The target is a MoaD/ThiS family protein from Nitrospirota, possibly a single domain of it: MVKILIFGLALREAVEDPEVEITLENATTIRQLLEDFPHHFQGLMPFLHANELMLTINQKISTLDAPVKNGDTLKITHQGGDHHADGAMWQNP

The starting binder is a nanobody (VHH): QVQLVESGGGMVQPGGSLRLSCAASGFPISYYLMSWVRRAPGKGPEWVSTIRFLSDRTSYADSVKGRFTISRDNAKNTLYLQMNSLKPEDTALYYCARVDYRGGKPYFSHWGQGTQVTVSS

In silico complex, binder last:
Amino acid sequence: MVKILIFGLALREAVEDPEVEITLENATTIRQLLEDFPHHFQGLMPFLHANELMLTINQKISTLDAPVKNGDTLKITHQGGDHHADGAMWQNP
Amino acid sequence: QVQLVESGGGMVQPGGSLRLSCAASGFPISYYLMSWVRRAPGKGPEWVSTIRFLSDRTSYADSVKGRFTISRDNAKNTLYLQMNSLKPEDTALYYCARVDYRGGKPYFSHWGQGTQVTVSS
């Protein structure tokens, strides 16, 4: 299974459950994971489009196109503010 | 205020093509799964197609696979359905719909008024 942990007050208020466990049938990407389980992640879309999310897989900064497999931990954290930062969210244009 | 307005319907002969449009306002379509749904005369709603919100991945009902193509333009906030090789059984009122979730379950939260497609010889 993949463990998804959502941090930050604003993000935790935007989702029903800030700690999610999902068993994948096949390896996927962060992008596909967010799209395949919209009941968990749809509430994060305003923050994603505002570049306010930082994504890590197993403590490594990642992009939406990063691979995800069973056994991984995905952390989604709030980067507060409207400015661009070097990091996972912006490595993906 | 969320609003969806479908257009592009009309009468066409079997084998013809039509392109439907859905202008969305009050929300960005890039935040939601968006679907086309149709209702034939005397029948309940039938799901046609859905497009993902972070990619252009799509899904289709078996009855339309290979003939219909869903797409979107996020900059114009508009959803499209290209319908090729139309058949009489495609005759229906076509709606675009926004998918929302409540208690983990999907439902169509908003619909337009629909646009009529009539396929007859």
């Amino acid at each position: 299974m993949v463990k998804i942990l959502i941090f930050g007050l604003a993000l935790r208020e935007a989702v029903e459950d800030p700690e999610v466990e999902i068993t994948l049938e096949n390896a996927t990407t962060i992008r596909q994971l967010l799209e395949d389980f919209p009941h968990h992640f749809q509430g994060l879309m305003p923050f994603l489009h505002a570049n306010e999310l930082m994504l890590t897989i197993n403590q490594k900064i990642s992009t939406l196109d990063a691979p995800v497999k069973n056994g991984d931990t995905l952390k989604i954290t709030h980067q507060g503010g409207d400015h661009h930062a070097d990091g996972a969210m912006w490595q993906n244009p | 205020q969320v609003q969806l307005v479908e257009s592009g319907g009309g009468m066409v002969q079997p084998g013809g093509s039509l392109r439907l449009s859905c202008a969305a306002s009050g929300f960005p379509i890039s935040y939601y799964l968006m679907s086309w749904v149709r209702r034939a005369p005397g029948k309940g709603p039938e799901w046609v197609s859905t497009i993902r919100f972070l990619s252009d991945r799509t899904s289709y009902a078996d009855s339309v696979k290979g003939r219909f193509t869903i797409s979107r333009d996020n900059a114009k906030n508009t959803l499209y359905l290209q319908m090729n090789s139309l058949k009489p059984e495609d005759t229906a009122l076509y709606y675009c719909a926004r998918v929302d979730y409540r208690g983990g379950k999907p439902y169509f939260s908003h619909w337009g008024q629909g646009t009529q497609v009539t396929v007859s010889s």

The site is mostly helical, running from target R31 to H49, with target E16 in a loop. At the start, binder CDR1 lies against target Q42, M45, P46 and H49, CDR2 gathers around target E35 and the hydrophobic L34, M45 and L48, and CDR3 touches target P38 and H39. Numbering is sequential along each chain, with no antibody scheme. All structures and binding effects here are computed, not measured, and may be mistaken.

Round 1. When S30→W is applied in binder CDR1, contact with the target is predicted to strengthen, and the swap is kept. Serine's backbone hydrogen bond to target H49 gives way to tryptophan packing against that histidine. Elsewhere, binder L33 and G103 gain backbone hydrogen bonds to target Q42 and E16 respectively, and binder Y101 reaches target Q42. The benefit may therefore come from how the loops settle more than from the new ring.

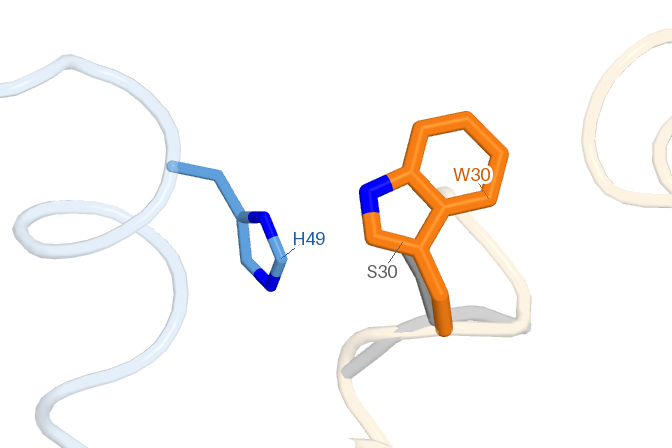
S30→W beside target H49, with the old side chain gray, the new one orange and target residues blue. Here and below, any dashes link polar atoms that lie close in one sampled model; the text counts only contacts that most of the models share.

Round 2. Per the model, R52→M in CDR2 probably enhances recognition of the target, and it is carried forward. Arginine rests against target E35 and forms a salt bridge with target D36, while methionine keeps only the packing. Possibly that bridge does not repay the cost of stripping water from a charged group.

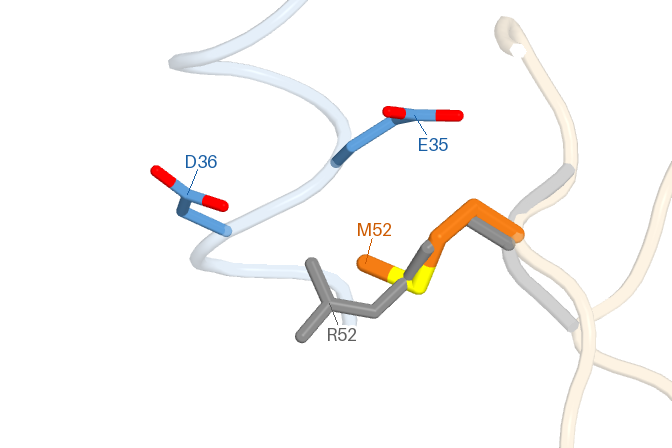
R52→M with target E35 and D36.

Round 3. Applied to the best design so far, Y101→D in CDR3 is predicted to disfavor binding and is dropped. Tyrosine covers target P38, H39 and Q42, but aspartate reaches only H39. Binder L33 also loses its hold on target P38 and Q42. A short, charged side chain seems a poor substitute for a broad ring here.

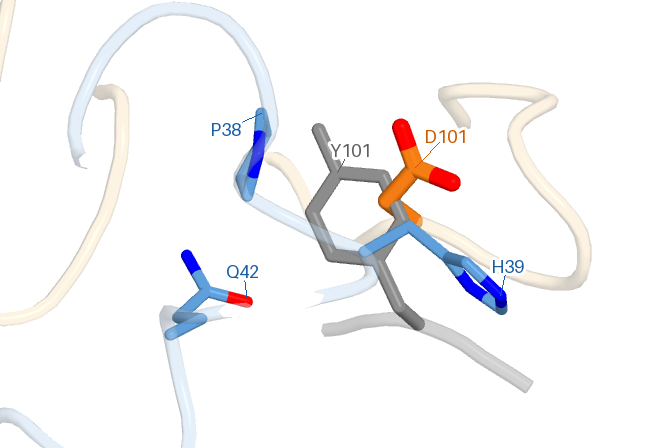
Y101→D with target P38, H39 and Q42.

Round 4. As a result of F53→R in CDR2, much predicted affinity is lost, so phenylalanine stays. Its ring sits among target L34, E35, P38, Q42 and M45, and it has a backbone hydrogen bond to E35. The arginine variant cannot be placed reliably, plausibly because this largely nonpolar patch accommodates a charge poorly.

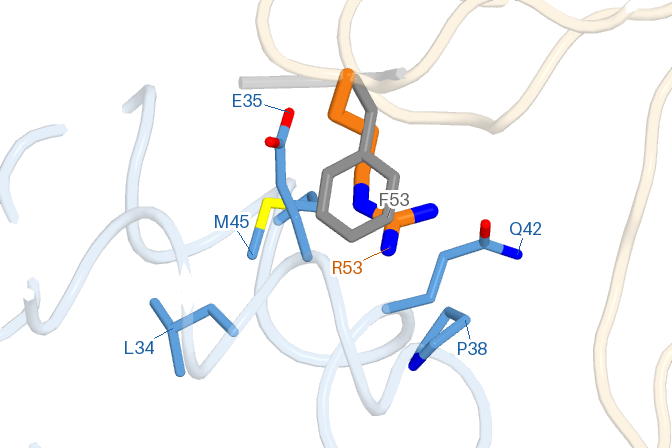
F53→R laid onto the earlier design's pose, with target L34, E35, P38, Q42 and M45.

Round 5. When S55→V is applied in CDR2, binding is expected to weaken sharply, and the swap is discarded. Valine keeps the backbone hydrogen bond to target E35 and touches target R31 and E35, but it has no hydroxyl to continue serine's side-chain bond to E35. The backbone bond between binder L54 and target R31 also disappears. Added packing apparently cannot replace the polar contact.

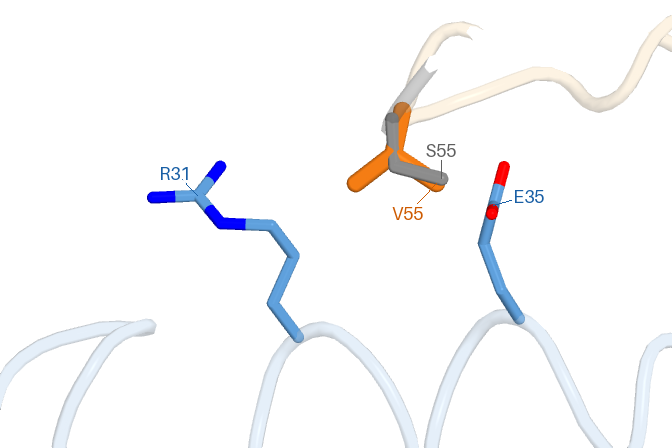
S55→V with target R31 and E35.

Round 6. Per the model, S55→A probably impairs recognition, so serine remains. Again the side-chain bond to target E35 and the bond from binder L54 to target R31 are lost, and binder R57 leaves target Q32. Alanine costs less than valine, which suggests that losing the hydroxyl hurts and that branched bulk adds to the harm.

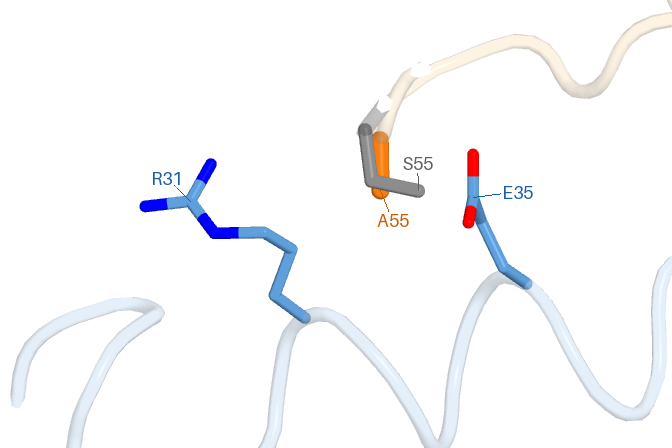
S55→A with target R31 and E35.

Round 7. Applied to the best design so far, W30→I is predicted to be binding-neutral and is not adopted. Isoleucine leans on target H49 as tryptophan does, so this contact does not appear to need an aromatic ring.

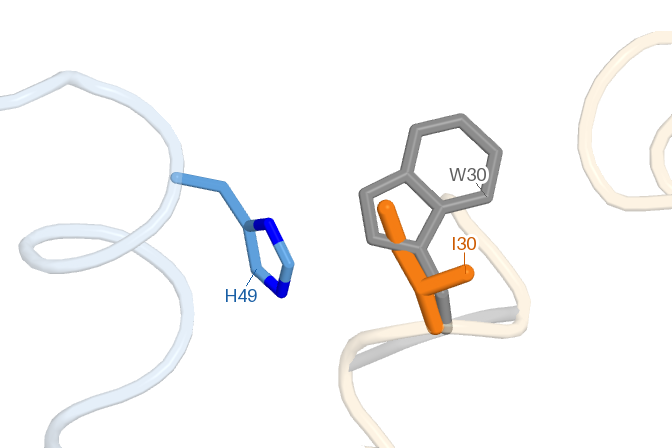
W30→I next to target H49.

Round 8. As a result of V99→I in CDR3, predicted affinity is neither gained nor lost, and valine stays. Both residues make a backbone hydrogen bond to target Q42. A main-chain contact is plausibly indifferent to a slightly longer side chain.

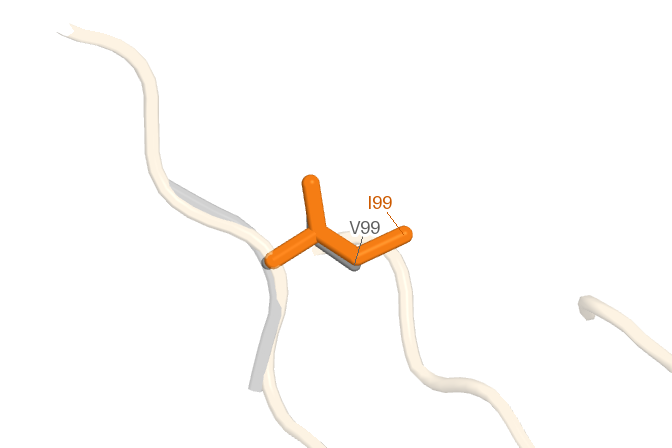
V99→I, with no target residue close enough to draw.

Round 9. When W30→S restores the starting residue, contact with the target is expected to persist about unchanged, and the best design so far keeps W30. Packing against target H49 reverts to a backbone hydrogen bond. With binder M52 now present, undoing round 1 has no clear cost. The contacts do not explain the difference, and tryptophan looks dispensable in this setting.

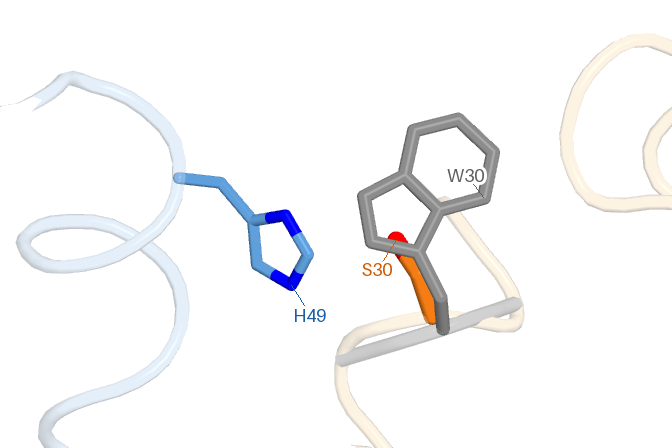
W30→S next to target H49.

Round 10. Per the model, Y101→W probably leaves recognition intact, and it is not taken up. Tryptophan covers the same target P38, H39 and Q42 and adds a hydrogen bond to Q42, while binder L54 loses its backbone bond to target R31. These changes may offset each other, or both may be minor. Either way, the patch seems to accept a larger ring.

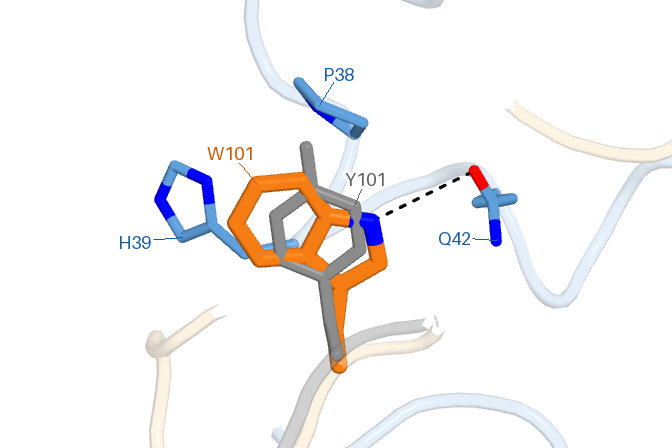
Y101→W with target P38, H39 and Q42.

Round 11. Applied to the best design so far, Y32→Q in CDR1 disfavors modelled binding and is set aside. Glutamine still touches target Q42, though perhaps less snugly than a flat ring. The bond from binder L54 to target R31 is lost, but round 10 tolerates that loss, so the contacts offer only a partial explanation.

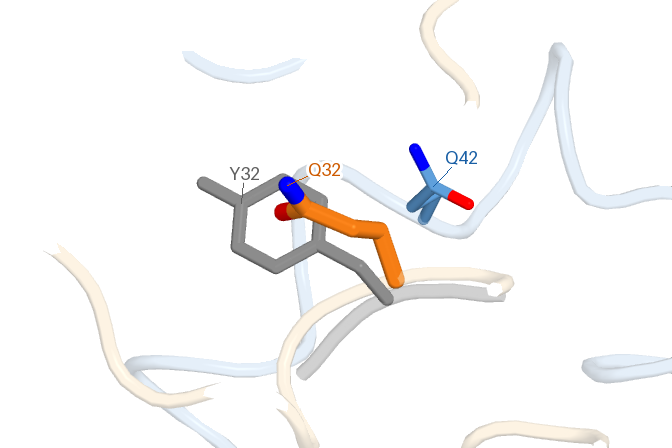
Binder Y32→Q beside target Q42.

Round 12. As a result of Y32→D, R57→S and Y101→F together, predicted affinity falls steeply, and the set is rejected. Beforehand, binder Y32 touches target Q42, and binder Y101 covers target P38, H39 and Q42. Binder R57, in CDR2, lies along target Q32 and forms salt bridges with target E35 and D36. The variant has no dependable placement. Removing a positive charge and adding a negative one may suit this acidic site badly, but the round isolates no single swap.

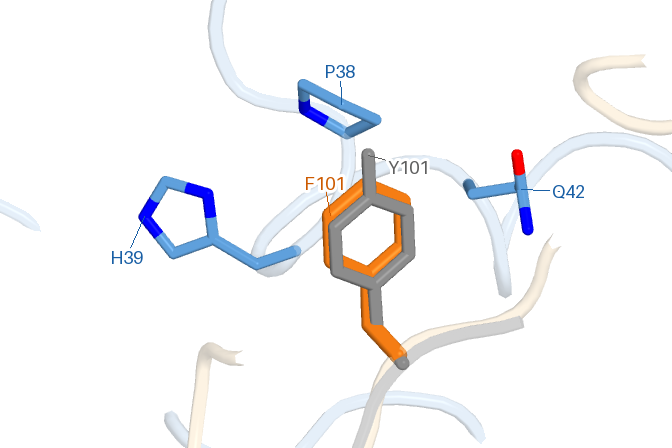
Y101→F from the combined variant, laid onto the earlier design's pose, with target P38, H39 and Q42.

Round 13. When L54→E, R57→T and Y101→V are applied together, binding is expected to weaken greatly, and none is kept. Binder L54, in CDR2, nestles among target R31, L34, E35, M45 and L48, with backbone bonds to R31 and E35. The swaps put a charge at that position, remove the salt-bridging arginine and take away the ring at 101. Any of these could contribute, and the model finds no trustworthy arrangement to inspect.

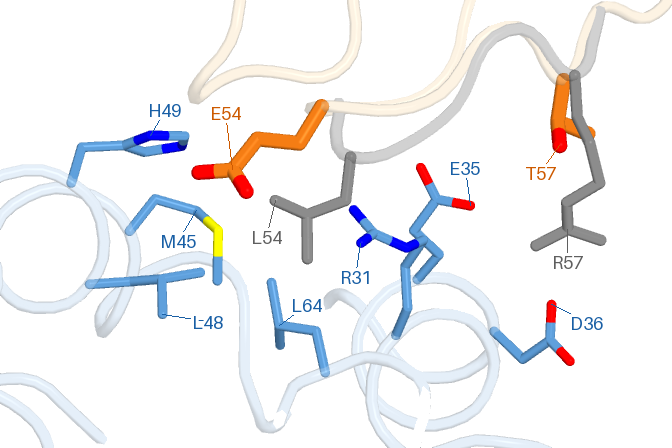
L54→E and R57→T laid onto the earlier design's pose, with target residues including R31, E35, D36, M45 and L48.

Round 14. Per the model, Y101→F alone probably enhances recognition, and it joins the best design so far. Phenylalanine meets the same target P38, H39 and Q42, so the ring appears to do the work. Tyrosine's hydroxyl shows no bond to the target and may simply be costly to desolvate. The loss in round 12 thus probably stems from the other swaps or from the combination.

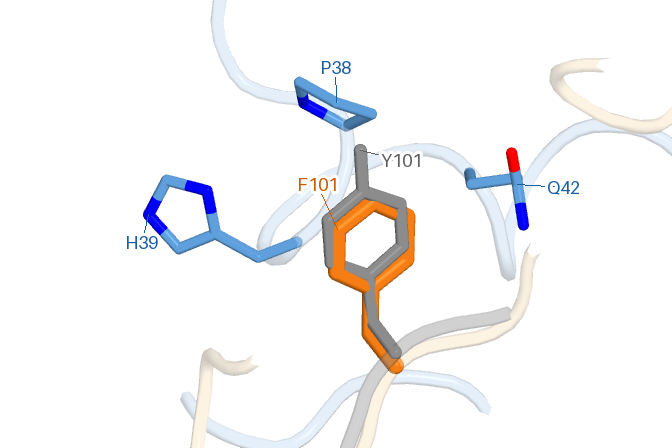
Y101→F with target P38, H39 and Q42.

Round 15. Applied to the best design so far, F101→R is predicted to disfavor binding strongly, so F101 stays. With the ring over target P38, H39 and Q42 replaced, no convincing complex emerges. Both charges have now fared poorly at this position, which points to a preference for a neutral aromatic face.

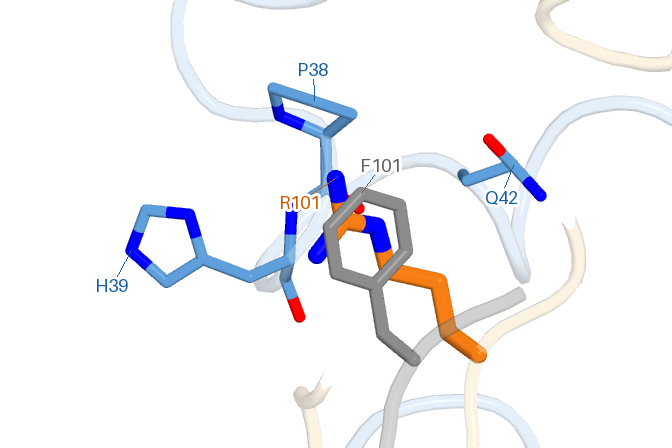
F101→R with target P38, H39 and Q42.

Round 16. As a result of L54→R, a great deal of computed affinity is lost, and leucine is retained. The variant's position on the target is uncertain. Leucine's contacts with target L34, M45 and L48 are hydrophobic, and arginine would likely bring excess length and a positive charge to that spot, close to target R31.

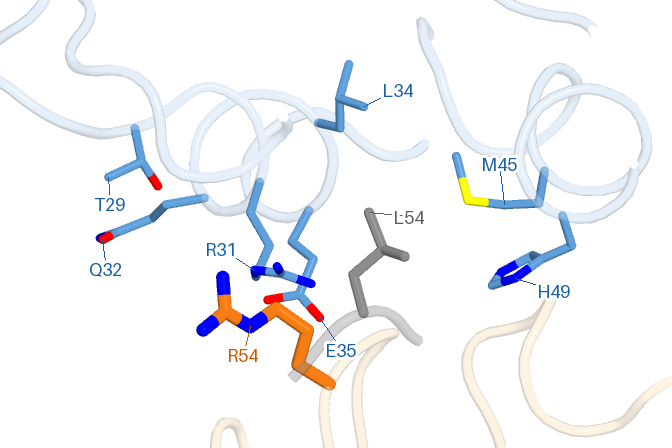
L54→R laid onto the earlier design's pose, with target residues including R31, L34, E35 and M45.

Round 17. When D56→T is applied in CDR2, binding is predicted to stay about the same, and the swap is not kept. Neither residue has a lasting contact with the target, which fits the lack of effect.

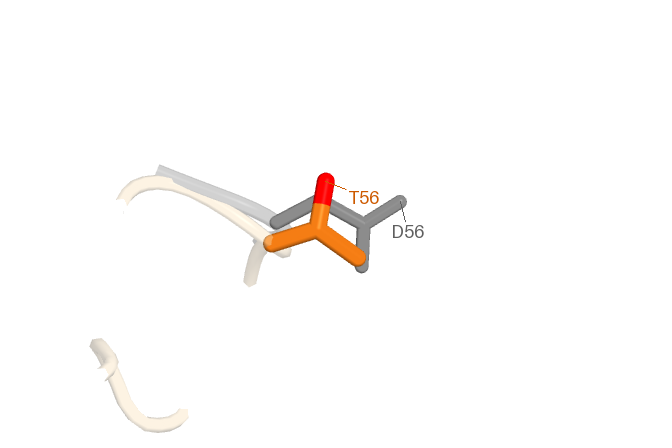
D56→T, with no target residue near enough to show.

Round 18. Per the model, D56→T and T58→A in CDR2, together with F108→Y in CDR3, probably enhance recognition, and all are kept. None of these positions steadily touches the target before or after, so contacts do not explain the gain. An indirect effect on loop shape is possible. D56→T is neutral alone, but the share of each swap in the combination is unknown.

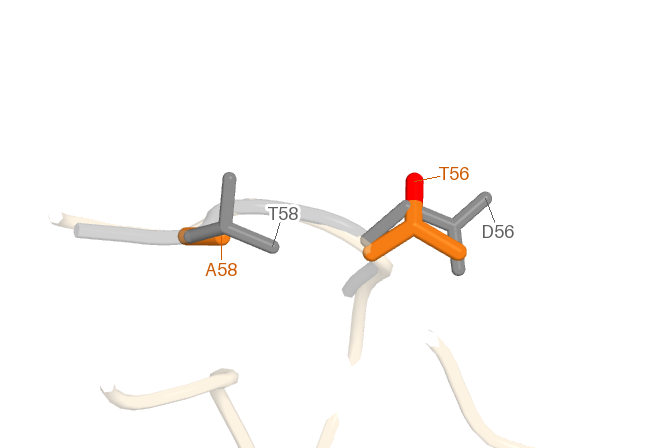
D56→T and T58→A, with no target residue near enough to show.

The best design overall carries S30→W, R52→M, D56→T, T58→A, Y101→F and F108→Y. It is predicted to bind far better than the start, with a confidently modelled interface.

Its sequence is: QVQLVESGGGMVQPGGSLRLSCAASGFPIWYYLMSWVRRAPGKGPEWVSTIMFLSTRASYADSVKGRFTISRDNAKNTLYLQMNSLKPEDTALYYCARVDFRGGKPYYSHWGQGTQVTVSS

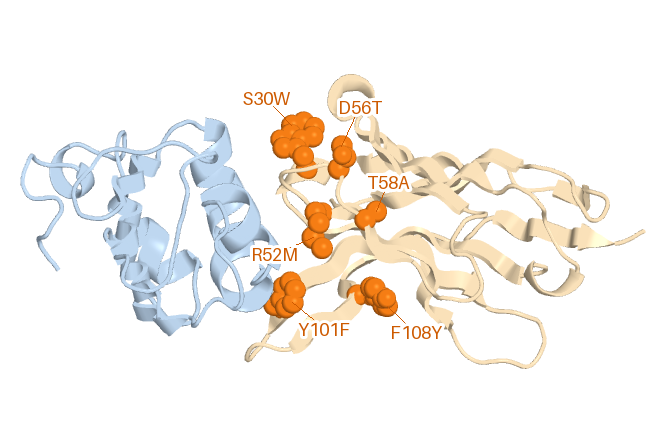
The whole final complex, with the target pale blue, the binder pale orange and side chains that differ from the start as orange spheres.

The predictions favor a binder with a nonpolar core: F53 and L54 against the patch around target L34 and M45, and an aromatic ring at binder 101 over target P38, H39 and Q42. Phenylalanine does best at 101, with tyrosine and tryptophan tolerated. Around target E35 they favor a small hydrogen-bonding serine at binder 55 and methionine over arginine at binder 52. Binder R57 supplies salt bridges to target E35 and D36, though it is never tested alone.

Beside target Q42, the predictions prefer tyrosine to glutamine at binder 32. Binder 30 accepts quite different side chains, and binder 99 takes valine or isoleucine. The swaps to avoid are arginine at binder 53, 54 or 101, aspartate at 101, and nonpolar replacements for the hydroxyl-bearing serine at 55.